Variants of a minibinder against a HEPN domain-containing protein

The starting design was a helical minibinder of 93 residues, modelled against a HEPN domain-containing protein from Actinomycetes, possibly a single domain of it. All structures and binding outcomes here are computed predictions, and none was measured in an assay.

Target sequence: MVAKAASKKLGSARESKADKVTTLTADKAVEQGRRAKAKQFLRVTEDVRELSDEEDVRNAVVTLYVHAGIAAADAICAAAVGKHAKGHSHQDAVTLLASVDKQASSSLNVLLGMKTRAGYGHDPISKSQLARAEKAARALVDKASF

Starting design: QLEELISLLEQVADAKVVFEKYKDRGDDNAIQVFVTFIDVISQALDVAEDMVEKLEKELAAGDGGNVGEKKAALKILTDLIATLLALQEYAAQ

Computed backbone of the complex, before any changes:
């Protein structure tokens, strides 16, 4: 426990916004499990893309990238601060990750913005949106693999 | 779509002004300002990309009206997307 903020909170000043984010304690088993899940989603996504016409699977592929990225983000947060976001809010998850790694948080923001669209949206996923999701998911998984 | 994009671009501009004031701080407000900024950039990108896809499909289908105007709009949107991507990279530095 970091005692520097004495009775106010458990974290540093940089974690004060993260203190409003609902989190779960994460140990090494959570970190390793999330990392493995992230890699597994990437492999499955690559297989689906190889075996399919892109237009037929864009929503499914983006959904898989979103899952890979979320698992990777959880692994990054678990490794860095022993926590990961529990909240239902896009902003809460991005805020927690931003306190650890701004570039990773930007990638997560991309994926979470596409989550509802890929699953529920009436508008199809564009080829540009698919490309951004792929880049974001790979960046997160690479960072989680360190 | 166009009205939504313009509204989002105004929000990006406003968020950028605030981001510039906070970007060298390490406190919670700086993190929240950063998160707000990247969030609105991503929303603007999504809308612009939707518009590009729609225009590309209309052009490919041979929808006869306004080919020149559609190509000009496509170039403007493509340049805007490149600018927003660069802005997103800048924010995360």
């Amino acid at each position: 426990m970091v005692a520097k903020a004495a009775s106010k909170k458990l974290g540093s000043a940089r974690e004060s916004k993260a203190d409003k984010v609902t989190t779960l304690t994460a140990d090494k088993a959570v970190e390793q499990g999330r990392r493995a899940k992230a890699k597994q989603f990437l492999r499955v996504t690559e297989d689906v893309r190889e075996l399919s016409d892109e237009e037929d699977v864009r929503n499914a592929v983006v959904t898989l990238y979103v899952h890979a990225g979320i698992a990777a983000a959880d692994a990054i947060c678990a490794a860095a601060v022993g926590k990961h976001a529990k909240g239902h809010s896009h902003q809460d998850a991005v805020t927690l990750l931003a306190s650890v790694d701004k570039q990773a948080s930007s990638s997560l923001n991309v994926l979470l913005g596409m989550k509802t669209r890929a699953g529920y949206g009436h508008d199809p996923i564009s080829k540009s949106q698919l490309a951004r999701a792929e880049k974001a998911a790979r960046a997160l998984v690479d960072k989680a693999s360190f | 779509q166009l009205e939504e994009l313009i509204s989002l671009l105004e929000q990006v501009a406003d968020a950028k002004v605030v981001f510039e004031k906070y970007k060298d701080r390490g406190d919670d407000n700086a993190i929240q300002v950063f998160v707000t900024f990247i969030d609105v950039i991503s929303q603007a990108l999504d809308v612009a990309e939707d518009m590009v896809e729609k225009l590309e499909k209309e052009l490919a289908a041979g929808d006869g009206g306004n080919v020149g105007e559609k190509k000009a709009a496509l170039k403007i949107l493509t340049d805007l997307i490149a600018t927003l991507l660069a802005l997103q990279e800048y924010a995360a530095q």

The binder lay with its second helix along a mostly helical surface. At one end, I31, F34, V35 and I38 rested on the target between V94 and N109. In the middle, S42 hydrogen-bonded to target N109 and L45 leaned on target R132. Farther along, D46 and E49 formed salt bridges with target R132, D50 with target R117, and E53 with target R58. From the third helix, L85 met target R132 and A92 met target Q103.

Candidate 1 combined E53→H and Q93→D. E53 had touched target S126 as well as R58, while the terminal Q93 only grazed target K102. Predicted affinity fell sharply from the start, and the binder could not be placed reliably. The contacts did not show which edit was responsible.

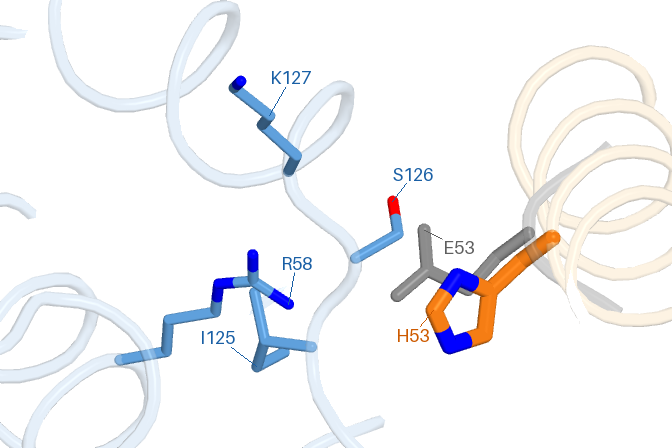
Binder edit E53→H near target R58 and S126, with the old side chain gray, the new one orange and target residues blue. Throughout, dashed lines are the polar contacts of just the one model drawn; a bond that most other predictions lack is treated as absent in the text.

Candidate 2 made V35→W and I38→S in the starting design. V35 had rested on target V94, and I38 on target S106 and N109. This variant came out far behind in the prediction, with no dependable binding arrangement. Tryptophan may have crowded a small site, and serine would offer little of isoleucine's nonpolar surface.

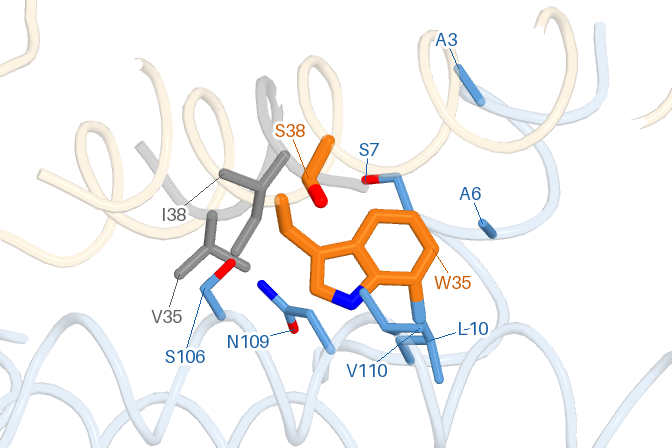
Binder edits V35→W and I38→S, with target residues including S106, N109 and V110.

Candidate 3 paired L45→P with Q88→L. L45 had lain against target R132, and Q88, on the third helix, had brushed target S106 and V110. The predicted loss against the start was large, and the binder's position became uncertain. Proline lacks a backbone amide hydrogen and plausibly disrupted the main binding helix.

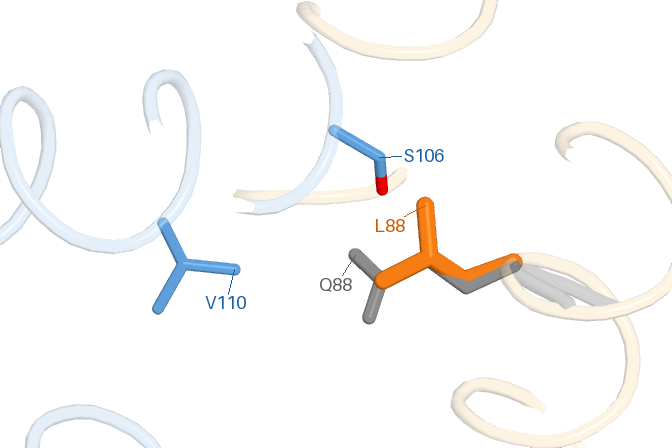
Binder edit Q88→L, overlaid on the earlier pose beside target S106 and V110.

Candidate 4 introduced D28→R and N29→Y early in the second helix, where neither residue had a steady target contact. It was expected to be a much weaker binder than the start, and no reliable complex emerged. Direct contacts did not explain this, though aspartate and asparagine often stabilize the beginning of a helix.

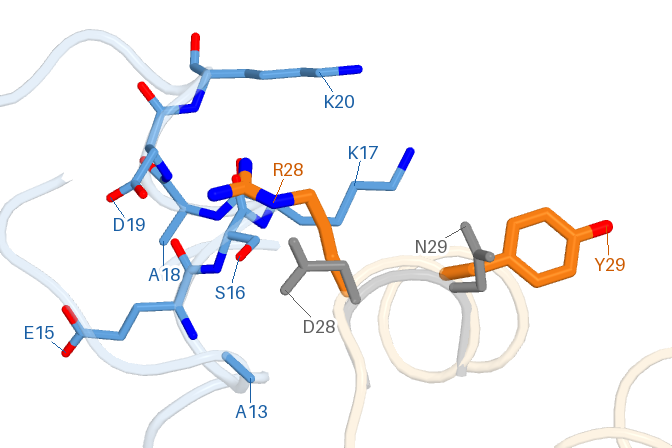
Binder edits D28→R and N29→Y, overlaid on the earlier pose with target E15, K17, D19 and K20.

Candidate 5 carried E53→D and A92→V. E53 had contacted target R58 and S126, and A92 only target Q103. Predicted affinity rose, and this became the running best. D53 kept target S126 but gave up the salt bridge, while V92 reached both target K102 and Q103. The extra packing may have helped, although neither edit was tried alone.

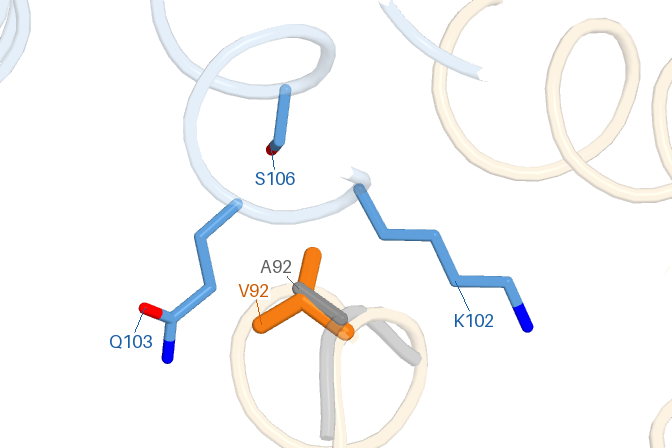
Binder edit A92→V beside target K102, Q103 and S106.

Candidate 6 applied F34→E and D53→Q to that design. F34 had sat against target A98 and K102, and D53 against target S126. A large predicted loss followed, leaving no trustworthy placement. Even with a lysine nearby, glutamate was probably a poor substitute for the broad nonpolar ring.

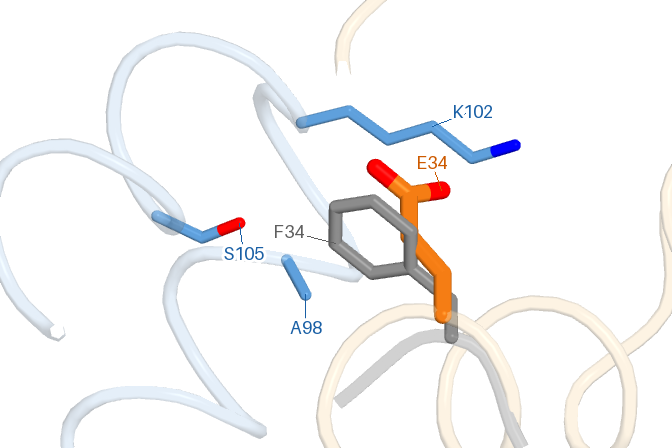
Binder edit F34→E, overlaid on the earlier pose near target A98, K102 and S105.

Candidate 7 made L80→I and A82→D, at third-helix positions with no steady target contact. It came out ahead in the prediction and became the running best, carrying D53 and V92 with it. Neither new residue engaged the target, so the contacts left the gain unexplained.

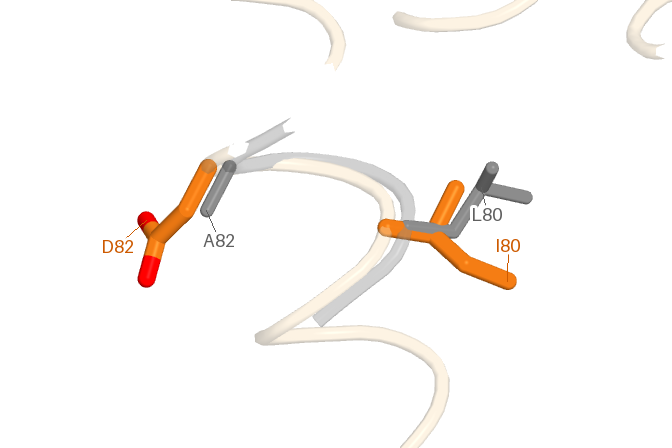
Binder edits L80→I and A82→D, with no target residue close enough to draw.

Candidate 8 combined K57→Y and V92→Y. K57 had just reached target P124, while V92 lay against target K102 and Q103. Predicted affinity fell far below that of the running best, and the binding arrangement was unresolved. The rings may have been too bulky for these two ends of the interface.

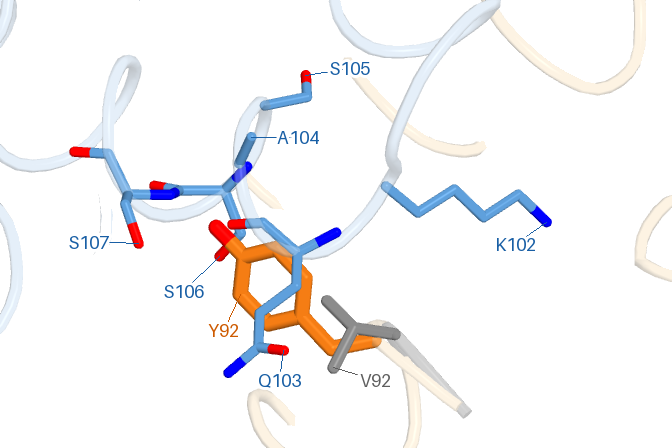
Binder edit V92→Y, overlaid on the earlier pose along target K102 to S107.

Candidate 9 brought in D50→L and L85→D. D50 had paired with target R117 and hydrogen-bonded to target Q129, though it sat near the like charge of target D123. L85 by now only skimmed target R132. The variant was expected to be a weaker binder. L50 touched target D123 but lost both polar links, and D85 had no steady partner. Those links may have been worth more than relief from repulsion, or the charge at 85 may have disturbed helix packing.

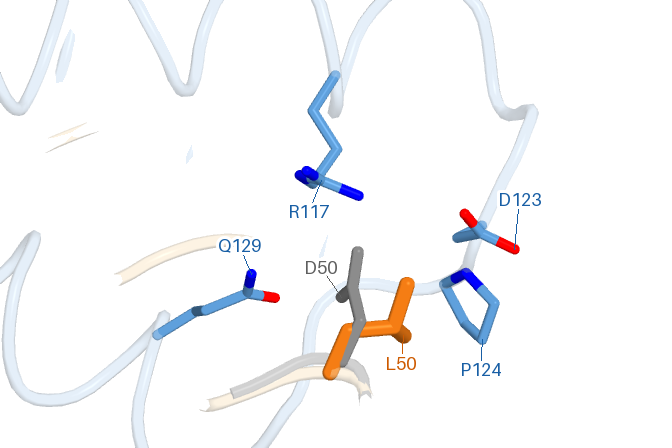
Binder edit D50→L among target R117, D123, P124 and Q129.

Candidate 10 joined I38→L to V92→W. I38 had rested on target S106 and N109, and V92 on target K102 and Q103. The pair was expected to reduce affinity greatly. Both positions kept their partners, and L38 added a backbone hydrogen bond with target N109. Elsewhere, three contacts of the running best vanished: V35 with target T95, D39's hydrogen bond to target N109, and D46's backbone hydrogen bond with target Q129. The altered shapes may have shifted the whole helix.

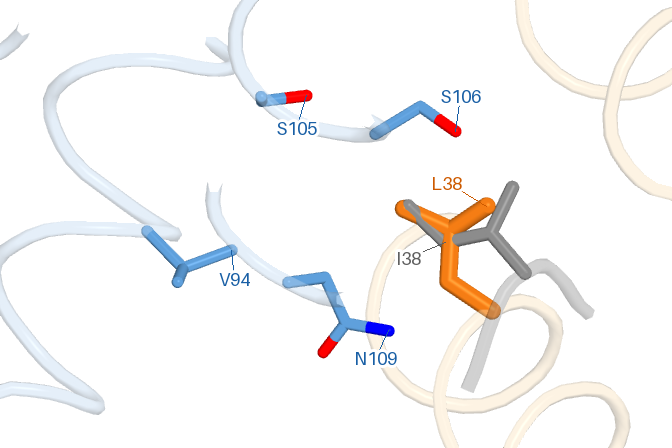
Binder edit I38→L near target V94, S105, S106 and N109.

Candidate 11 made F34→V and S42→N. F34 had covered target A98 and K102, and S42 had hydrogen-bonded to target N109. It finished far behind the running best in the prediction. N42 kept that partner, bonded to the backbone of target S106 and touched target V110. However, V34 lost target A98, V35 lost target T95, and E49 slipped off target Q129. Valine was probably too small to replace the ring.

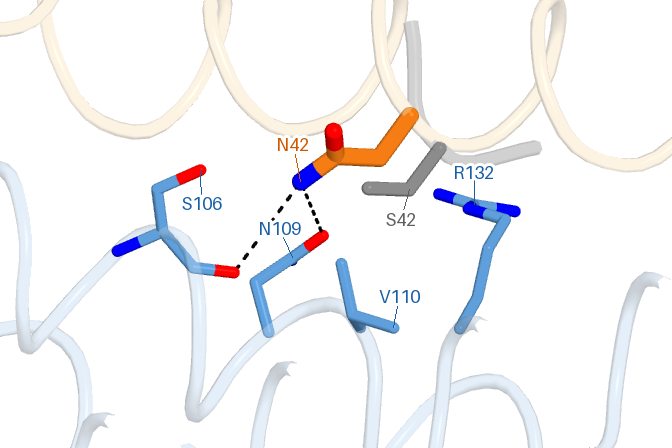
Binder edit S42→N with target S106, N109, V110 and R132.

Candidate 12 shortened two side chains through Q32→N and I38→V. Q32 had lightly touched target Q91 and T95, and I38 had met target S106 and N109. Predicted affinity fell. N32 grazed only target T95, V38 kept both partners, and V35 lost target T95. One carbon fewer at 38 may have loosened the fit, though the edit at 32 could also have contributed.

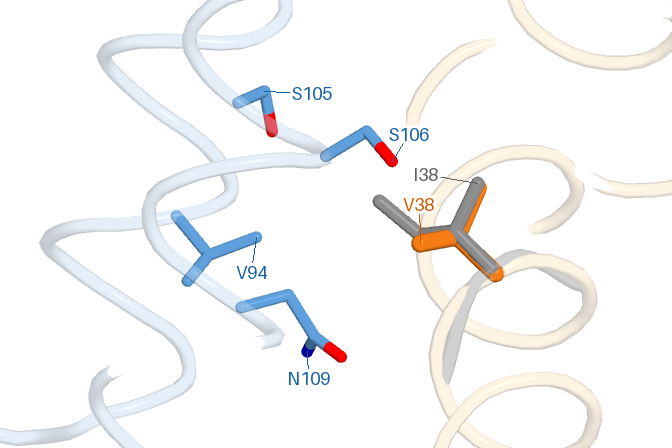
Binder edit I38→V near target V94, S105, S106 and N109.

Candidate 13 paired V35→R with D39→S. V35 had nestled against target V94 and T95, and D39 had hydrogen-bonded to target N109. The result was a steep predicted loss, with no reliable complex. A long, charged arginine probably suited the compact site poorly, and serine may have been too short to keep the hydrogen bond.

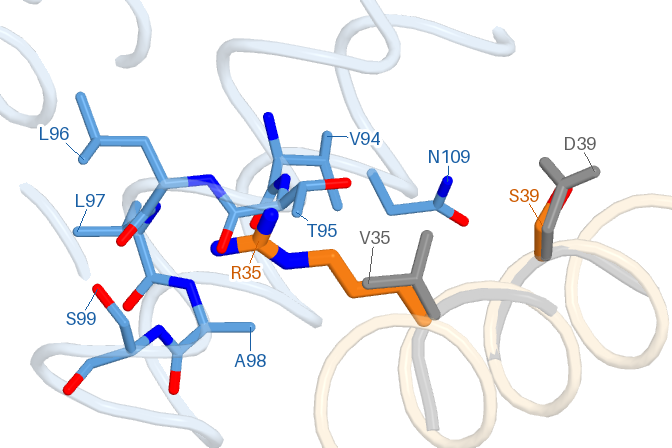
Binder edits V35→R and D39→S, overlaid on the earlier pose near target V94, T95 and N109.

Candidate 14 combined S42→N and Q88→L. S42 had bonded to target N109, while Q88 had faint contact with target S106 and V110. It came out behind in the prediction. N42 hydrogen-bonded to target N109 and R132 and touched target V110, but L88 brushed only target S106, and V35 lost target T95. Leucine may be unsuited to this edge of the interface, which would also fit candidate 3.

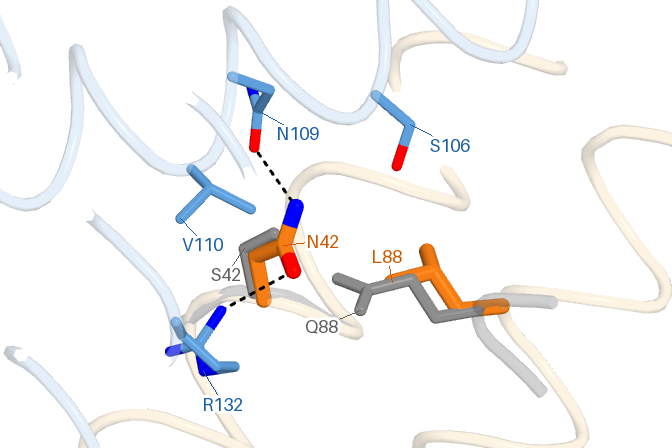
Binder edits S42→N and Q88→L with target S106, N109, V110 and R132.

Candidate 15 carried F34→D and E49→D. F34 had lain on target A98 and K102, and E49 had touched target S128 and Q129 while pairing with target R132. It was expected to be a far weaker binder, and its placement was uncertain. Aspartate probably sacrificed nonpolar packing at 34 and may have lacked the reach needed at 49.

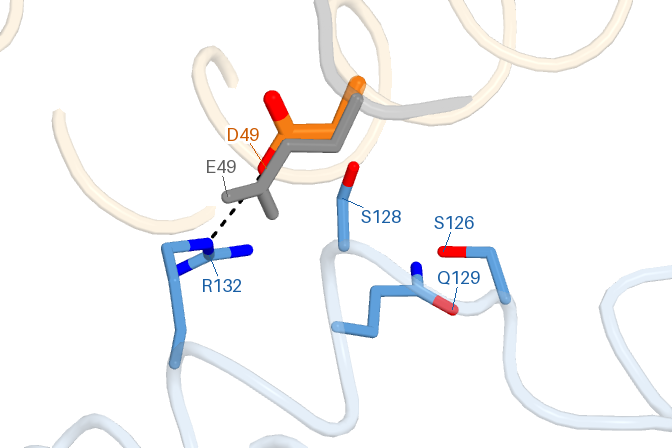
Binder edit E49→D near target S126, S128, Q129 and R132.

Candidate 16 made S42→N and D46→N, one helical turn apart. S42 had bonded to target N109, and D46 had a salt bridge with target R132 and a backbone hydrogen bond with target Q129. Predicted affinity rose greatly, and both edits were kept. N42 hydrogen-bonded to target R132 and the backbone of target N109, and rested on target V110. N46 retained the link to target Q129 and replaced its salt bridge with a hydrogen bond to target R132. Amides both donate and accept hydrogen bonds, so the pair may have formed a better-fitting network around the arginine. S42→N had also appeared in two losing candidates, and neither edit could be credited alone.

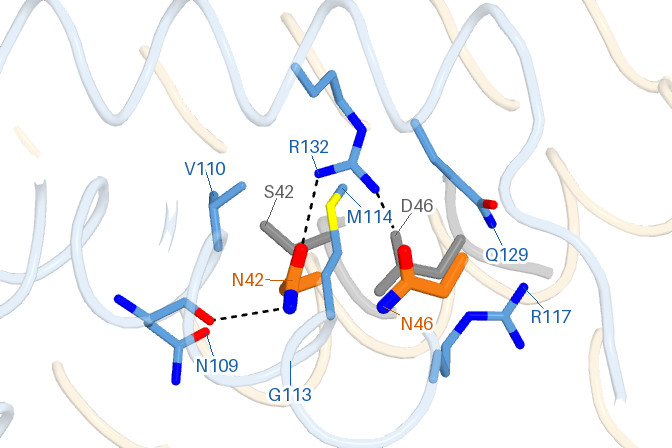
Binder edits D46→N and S42→N with target residues including N109, V110, Q129 and R132.

Candidate 16 was the best overall and came out far ahead of the start in the prediction, with a confidently modelled interface. It carried S42→N, D46→N, E53→D, L80→I, A82→D and A92→V. Its unedited E89 also formed a salt bridge with target K135.

Final design: QLEELISLLEQVADAKVVFEKYKDRGDDNAIQVFVTFIDVINQALNVAEDMVDKLEKELAAGDGGNVGEKKAALKILTDIIDTLLALQEYAVQ

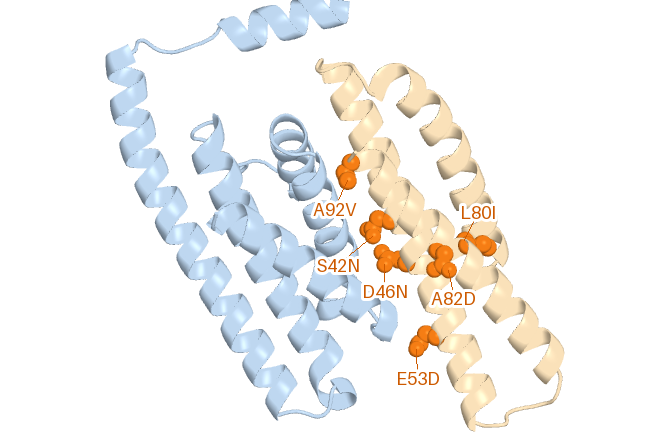
The final complex, with the target pale blue, the binder pale orange and side chains that differ from the start as orange spheres.

Because edits came in pairs, preferences at single positions remain inferences. The predictions favored a binding helix with one nonpolar end: I31 on target S99, a phenylalanine ring at 34 over target A98 and K102, a compact valine at 35 on target V94, and isoleucine at 38 against target S106 and N109. Beyond that they favored mostly polar side chains, with D39 bonding to target N109, asparagines at 42 and 46 joining L45 and E49 around target R132, D50 pairing with target R117, and a short aspartate at 53 by target S126. On the third helix, they favored a modest valine at 92 against target K102 and Q103. They disfavored designs with small or acidic residues at 34, bulky ones at 35 or 92, a reshaped side chain at 38, leucine at 50 or 88, a proline within the binding helix, or large replacements for D28 and N29 at its beginning.